Fitting a nanobody to the chi subunit of DNA polymerase III

How do you cover exposed aromatic rings when they sit among charged side chains and stretches of loop backbone? Rings generally suit greasy neighbours, while polar groups that lose their water need new hydrogen-bond partners. That is the problem posed by this site on DNA polymerase III subunit chi from Agaribacter, where a tryptophan on a helix and a phenylalanine on a loop share a surface with acidic and basic residues.

The target sequence: MPSQVIFHELDASVDDAAAILSLAIALIEQGFDAKRYTTVVCADKAQAEAVDELLWQNPADRFIPHALYGEGDDKPVPVEIIWQQALSSGGKIRNRRLIVNMSMEMIENFHQIECIHDFVPSDTTEKANARARYANYKNAQCNMSFNKAKSN

The starting nanobody: EVQLVESGGGLVQPGGSLRLSCAASGRTSGIKAMAWFRQAPGQEREFVAGINLSTGSTLYADSVRGRFTNSRDNSKNTLYLQMNSLRAEDTAVYYCAAQYVDPSDDRIRSEDGLYWGQGTLVTVSS

In silico complex, binder last:
């Protein structure tokens, strides 16, 4: 089966970083409800720590099991959070079911991943970068989808 | 499965202290994290304090940072919340929660996820 890659276009009326974070939490919840192990790939450690902190608190009635790279033991957890530098230093994406890609970079070995969520920010440069990722996944024969994210 | 029982709630004057306890029983080896949440009348449930059981790392809501302390006993089956310098705004039902993950494979099981206690009432009033 080809990898599924879904791009979520952000609403231009909000801060991109906040909108991506809000959508990522919703996608993580959807993945957990669907019983799919999820890896969140962040651009840097600070972003990864922000996701980790938010999952303690949101959704407030869910308390979704999660672990930041380097904090857990070797046992799997439903949501694992990692960032690009950790990946380049020997870290790995352990579960290949679902990725929420907040890094604004291509996911390495994406053919091994069942489903990737990616984002199209409103910033002109980052929008162009996201569309280049879209084209690269499409040229690699991934199963492409495109959604417009709704505000509020 | 995991069962959580809170205790230690009660009536206390502003500026006072209380210590809440949460006893975990059942399949406790799968508990990855524990936390306290609270819900005041007419409010949404909100996070108060959490602890990662693998690392001992703690996280506190801004509204309680410096006043509340999470800790656990050596058996790791009981979570405590020491609440100091209590304010009227801390009045709420306090719930213990546990993140449970079956450690046997990489599949999410129906029993994985969230377990809650029944809650213990804390009233801060003069």

The structures and binding effects here are all model predictions, and experiments might show something different. Residues are numbered sequentially along each chain, with no antibody numbering scheme.

In the starting model, the binder's Ala33, Phe47, Asn52 and Leu59 gather around target Trp56, while its Ala35, Phe37, Ala97, Gln99 and Leu114 surround target Phe63. Binder Lys32 forms a salt bridge with target Asp73, and binder Ile108 rests on a patch that includes target Phe32 and Tyr37. Each trial is made from, and compared with, the reference: the best design so far, initially this one.

What happens with Ala33Val in the binder's CDR1 and Asp105Asn in its CDR3?

Prediction: The pair is expected to hurt badly, so the reference stays. Ala33 lies against target Trp56, whereas Asp105 has no steady partner. The variant cannot be placed on the target with confidence, leaving no new contacts to read. Valine branches close to the backbone and may fit awkwardly beside the ring, but either change could be responsible.

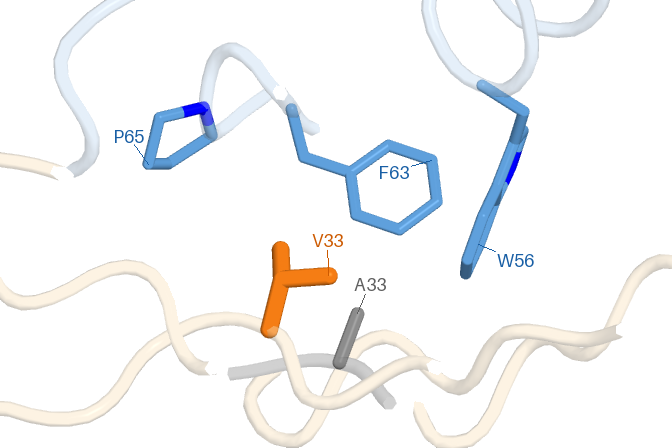
Ala33Val near target Trp56, Phe63 and Pro65, with the old side chain in gray, the new one in orange and target residues in blue. These views use one predicted model apiece and draw its polar contacts as dashes; only those that persist from model to model count as bonds in the text.

How do the neighbouring CDR3 changes Asp106Met and Arg107Tyr fare?

Prediction: They are expected to hurt a great deal and are dropped. Both original residues graze target Tyr37, and Asp106 also brushes target Pro76. The swap trades charged side chains for more hydrophobic ones, and no reliable binding arrangement emerges. Such light original contacts do not explain so large a loss.

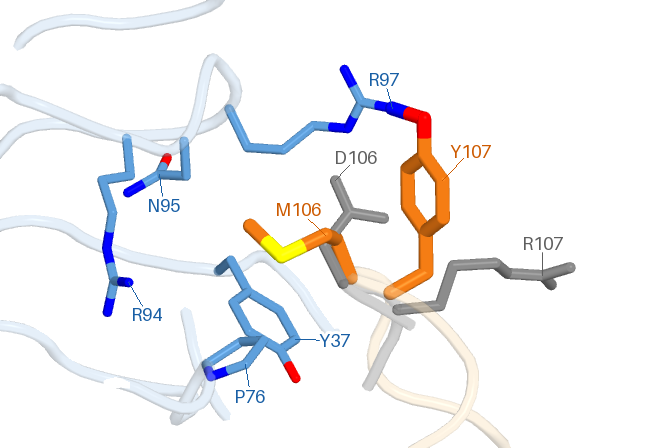
Asp106Met and Arg107Tyr, with target residues including Tyr37 and Pro76.

What about Gly50Ser and Ser54Thr in the binder's CDR2?

Prediction: These are also expected to hurt severely, leaving the reference unchanged. Gly50 just reaches target Trp56, and Ser54 skims target Gly72 and Asp73. Each change adds a little bulk, so crowding is possible, though the variant's position is too uncertain to check.

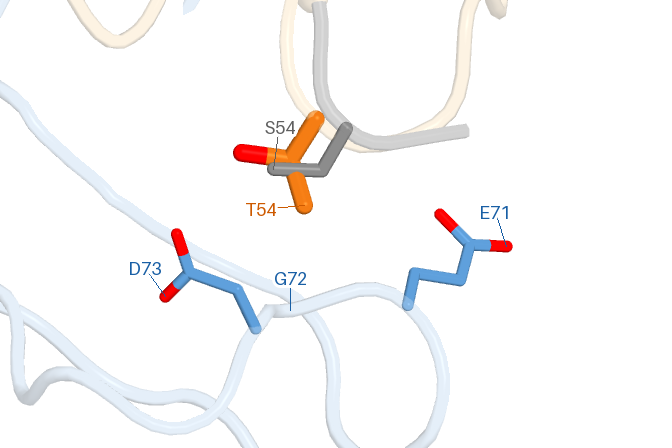
Ser54Thr beside target Glu71, Gly72 and Asp73.

What comes of adding charges to CDR2 with Ser54Lys and Leu59Asp?

Prediction: The combination is expected to hurt and is set aside. Ser54 sits at the edge of target Gly72 and Asp73, while Leu59 leans on target Glu53 and Trp56. There is no dependable model of the new complex. Lysine might suit an acidic loop, but aspartate would remove hydrophobic cover from the tryptophan and put a negative charge near the glutamate.

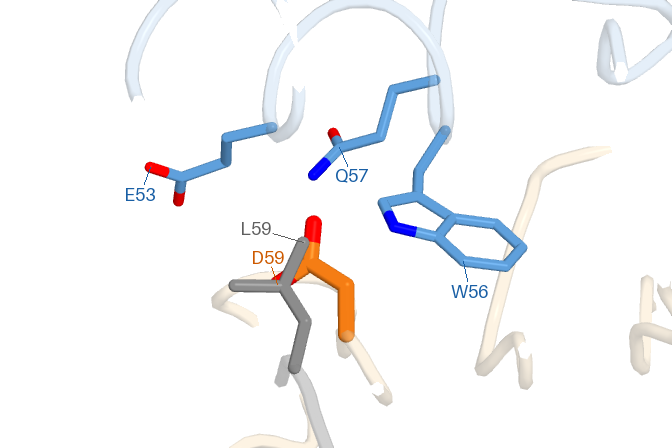
Leu59Asp with target Glu53, Trp56 and Gln57.

How does the binder respond to Ala33Gln in CDR1 and Gln99Asn in CDR3?

Prediction: The pair is expected to help greatly, and this design becomes the reference. Gln33 keeps alanine's contact with target Trp56, extends to target Phe63 and hydrogen-bonds with target His66, including its backbone. The shorter Asn99 stays against target Phe63 and Pro65, with its hydrogen bond moving from the backbone of target Ile64 to that of Phe63. Binder Leu114 also takes over from binder Trp116 in touching target Asp61.

Glutamine plausibly suits position 33 because its carbon stem can lie along the rings while its amide reaches polar groups beyond. Size alone is therefore an unlikely explanation for the valine trial, although the gain here belongs to both changes together.

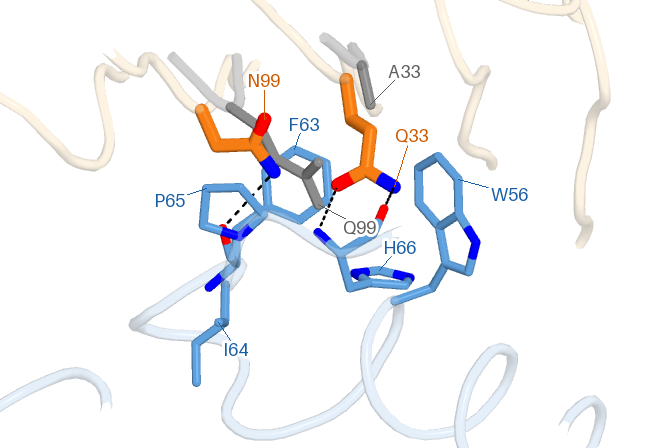
Ala33Gln and Gln99Asn among target Trp56, Phe63, Ile64, Pro65 and His66.

What do Ser54Leu in CDR2 and Ile108Met in CDR3 do?

Prediction: They are expected to hurt substantially, and neither is kept. Leu54 settles against target Gly72 and Asp73, on a loop that serine only brushes. Met108 retains isoleucine's contacts with target Phe32, Lys35, Tyr37 and Pro78 and adds Arg36. The backbone of binder Pro103 gains a hydrogen bond to target Lys75, and contact with target Asp61 passes back from binder Leu114 to Trp116. These contacts do not account for the loss. Leucine beside a charged group, or methionine's greater flexibility, might carry a cost.

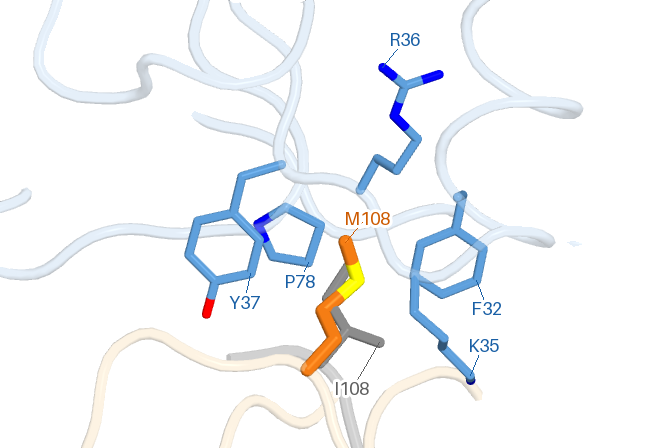
Ile108Met with target Phe32, Lys35, Arg36, Tyr37 and Pro78.

What is the effect of Arg109Ser alone, in CDR3?

Prediction: This single change is expected to hurt sharply, so the arginine stays. Either residue makes only glancing contact with target Lys35. Binder Pro103 gains a backbone hydrogen bond to target Lys75, while binder Leu114 loses touch with target Asp61. The interface offers no clear explanation, and arginine may instead support the shape of its own loop.

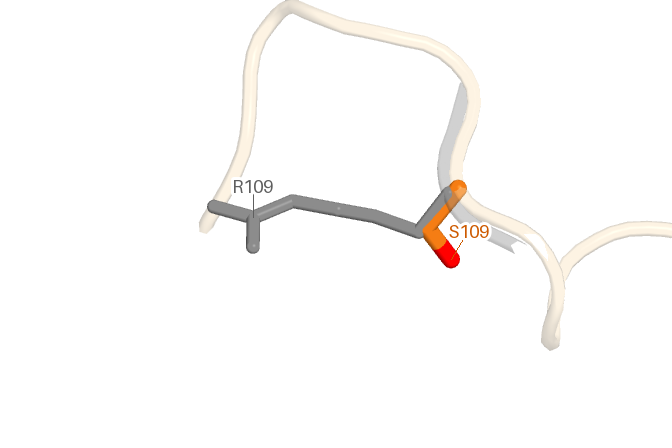
Arg109Ser, with no target residue near enough to be drawn.

Where do Gly50Ala in CDR2 and Pro103Lys in CDR3 lead?

Prediction: The reference holds, as the pair is expected to hurt heavily. Gly50 lightly touches target Trp56, as Pro103 does target Lys75, and the variant finds no convincing position. A methyl group might crowd the tryptophan. Alternatively, replacing proline might loosen CDR3 while bringing positive charges together.

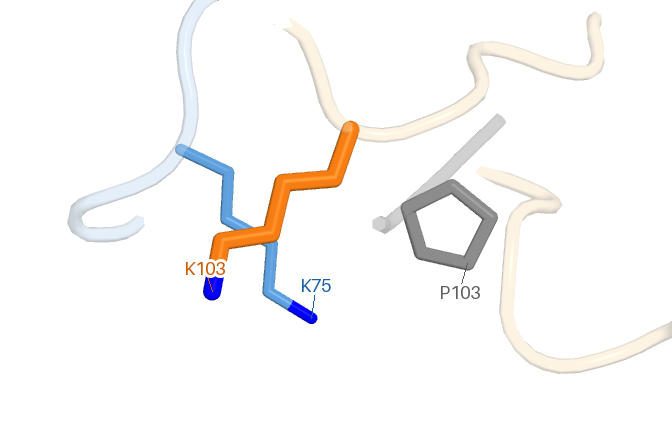
Pro103Lys near target Lys75.

What if the binder's CDR3 takes Leu114Asp?

Prediction: The change is expected to help and is carried into the reference. Leucine lies against target Asp61, Arg62 and Phe63. Aspartate keeps the Phe63 contact and adds a hydrogen bond to that residue's backbone. A carboxylate is a good partner for an exposed backbone NH, which may explain the gain. Binder Pro103 also gains its hydrogen bond to target Lys75, but that bond appears in losing trials too.

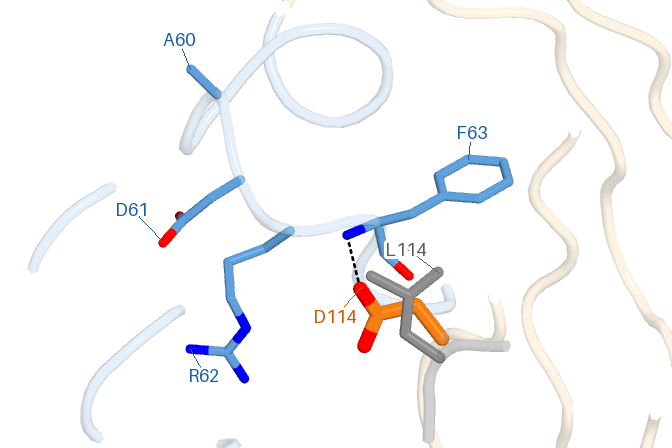
Leu114Asp alongside target Ala60, Asp61, Arg62 and Phe63.

How do Asn99Ile and Ser104Pro, both in CDR3, play out?

Prediction: They are expected to hurt badly and are discarded. Asn99 touches target Phe63 and Pro65 and hydrogen-bonds to the Phe63 backbone, while Ser104 only grazes target Lys75. The new complex cannot be modelled confidently. Isoleucine's side chain cannot make that bond and proline restricts the loop's backbone, so either could contribute.

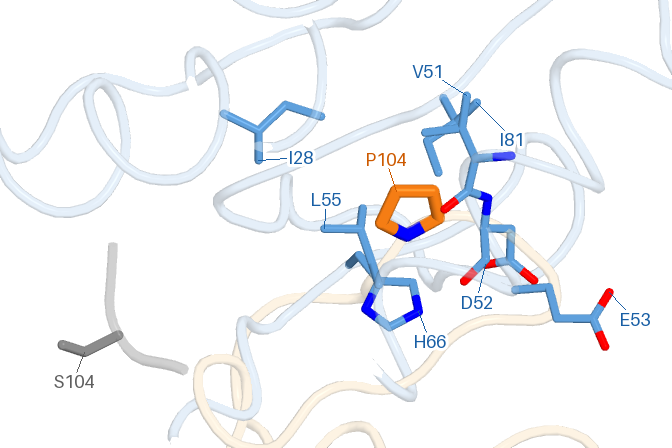
Ser104Pro, with the variant overlaid on the earlier design's pose and target residues including Asp52, Glu53, Leu55 and His66.

What follows from Asn52Ile in CDR2 and Arg107Gln in CDR3?

Prediction: Together they are expected to help, and both join the reference. Asn52 by now only skims target Trp56 and Glu71, whereas Ile52 sits against the tryptophan. Position 107 stays in faint contact with target Tyr37. Binder Ser54 gains a hydrogen bond to the backbone of target Asp73, and binder Thr55 shifts from target Glu71 to Gly72. In exchange, binder Leu59 leaves target Glu53, and binder Asn99 loses its hydrogen bond to target Phe63. Better hydrophobic cover for the tryptophan is a reasonable reading, but neither change is tested alone.

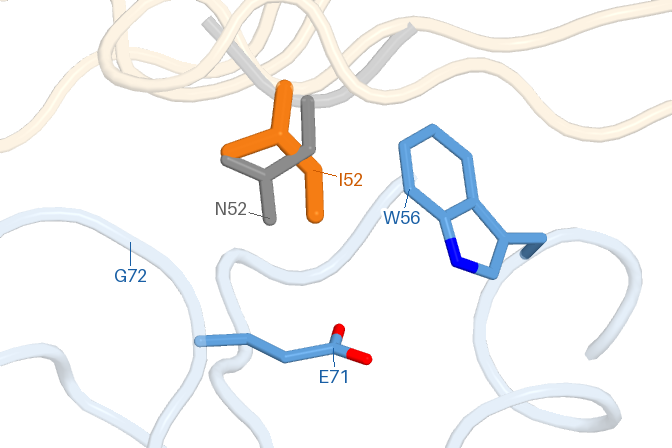
Asn52Ile with target Trp56, Glu71 and Gly72.

What about Ala35Gln in CDR1 with Gly113Met in CDR3?

Prediction: This pairing is expected to hurt severely and goes no further. Ala35 nestles against target Trp56 and Phe63, and Gly113 just reaches target Phe32 and Pro65. Both replacements are much longer and may not have room, though the variant has no trustworthy placement to confirm that.

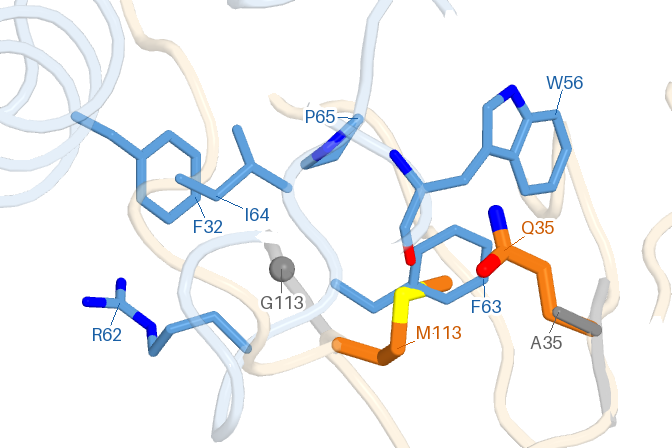
Ala35Gln and Gly113Met, overlaid on the earlier design's pose, with target residues including Phe32, Trp56, Phe63 and Pro65.

How does Asp114Met in CDR3 compare with the reference?

Prediction: It is expected to hurt a great deal, so aspartate remains. Methionine keeps the contacts with target Arg62 and Phe63 and adds Asp61, but gives up the hydrogen bond to the Phe63 backbone. Binder Asn99 regains its own bond there, and binder Arg45 forms a salt bridge with target Asp61. In CDR2, Ser54 leaves target Asp73 to bond with the backbone of target Glu71, and Thr55 loses target Gly72. With aspartate outperforming both leucine and methionine, the likely lesson is that a backbone partner matters more here than hydrophobic contact.

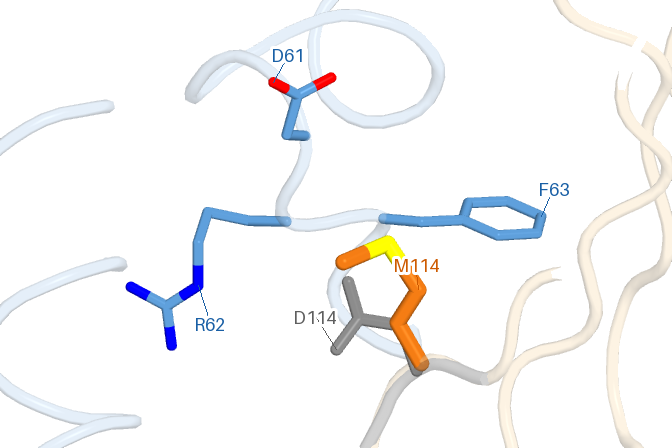
Asp114Met next to target Asp61, Arg62 and Phe63.

What do Gly50Phe and Ser54Gln bring to CDR2?

Prediction: The two are expected to hurt heavily, and the reference stands. Gly50 lies at the margin of target Trp56, while Ser54 touches target Gly72 and Asp73 and bonds to the latter's backbone. Where the variant would sit is unclear. A phenyl ring may be too large for position 50, and glutamine may overshoot the bond that serine makes.

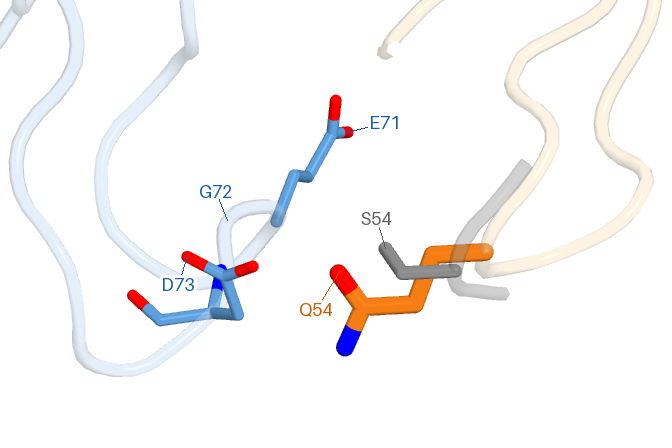
Ser54Gln beside target Glu71, Gly72 and Asp73.

What happens with Ala97Ser at the base of CDR3?

Prediction: The change is expected to hurt greatly and is not adopted. Alanine's methyl group rests against target Phe63, and with serine the complex is no longer predicted with confidence. The added hydroxyl probably lands in a tight, nonpolar space with no hydrogen-bond partner.

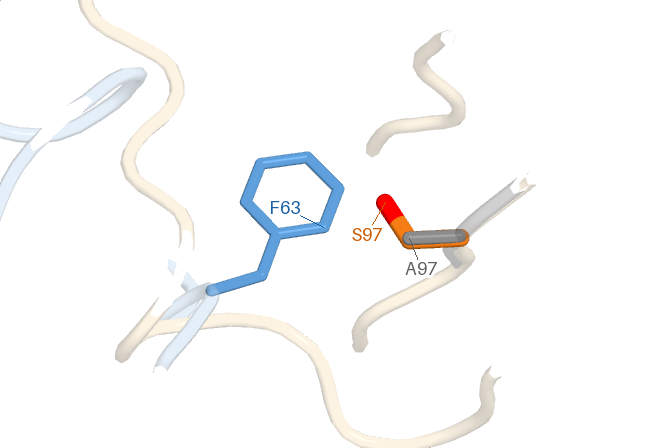
Ala97Ser, overlaid on the earlier design's pose, with target Phe63.

The best design overall carries Ala33Gln, Asn52Ile, Gln99Asn, Arg107Gln and Leu114Asp. It is predicted to be far better than the start, and its interface is modelled with confidence.

Its sequence: EVQLVESGGGLVQPGGSLRLSCAASGRTSGIKQMAWFRQAPGQEREFVAGIILSTGSTLYADSVRGRFTNSRDNSKNTLYLQMNSLRAEDTAVYYCAANYVDPSDDQIRSEDGDYWGQGTLVTVSS

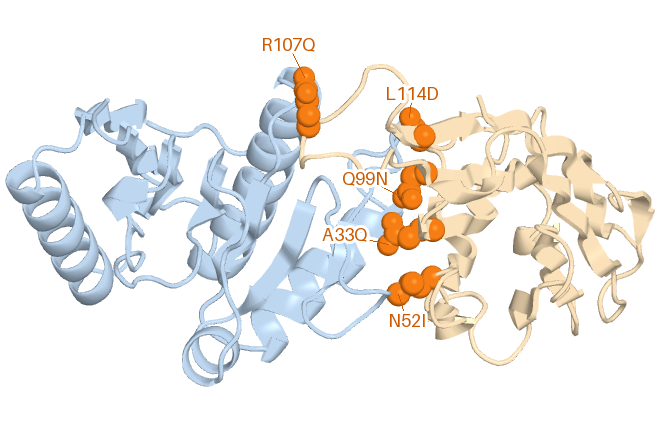
The whole final complex, with the target in pale blue, the binder in pale orange and side chains that differ from the start as orange spheres.

What does this target want from a binder? The predictions favor close, largely nonpolar cover for target Trp56 and Phe63. The binder's Phe47, Ile52 and Leu59 meet the tryptophan, its Phe37 and small Ala97 meet the phenylalanine, and its Ala35 touches both. Further out, hydrophobic binder Val101 and Ile108 cover the surface around target Pro78, while binder Lys32 offers a positive charge to target Asp73.

Around that core, the predictions favor polar side chains that reach the target's backbone: a long amide at binder position 33 for His66, a carboxylate at 114 for Phe63 and a small hydroxyl at 54 for Asp73. Of these, only Asp114 is supported by single changes, and Gln33 comes paired with binder Asn99.

The clearest things to avoid in the binder are a hydroxyl at 97, a greasy side chain at 114 and serine in place of Arg109. The predictions also lean against enlarging its Ala35, Gly50 or Ser54, though that evidence comes entirely from paired changes.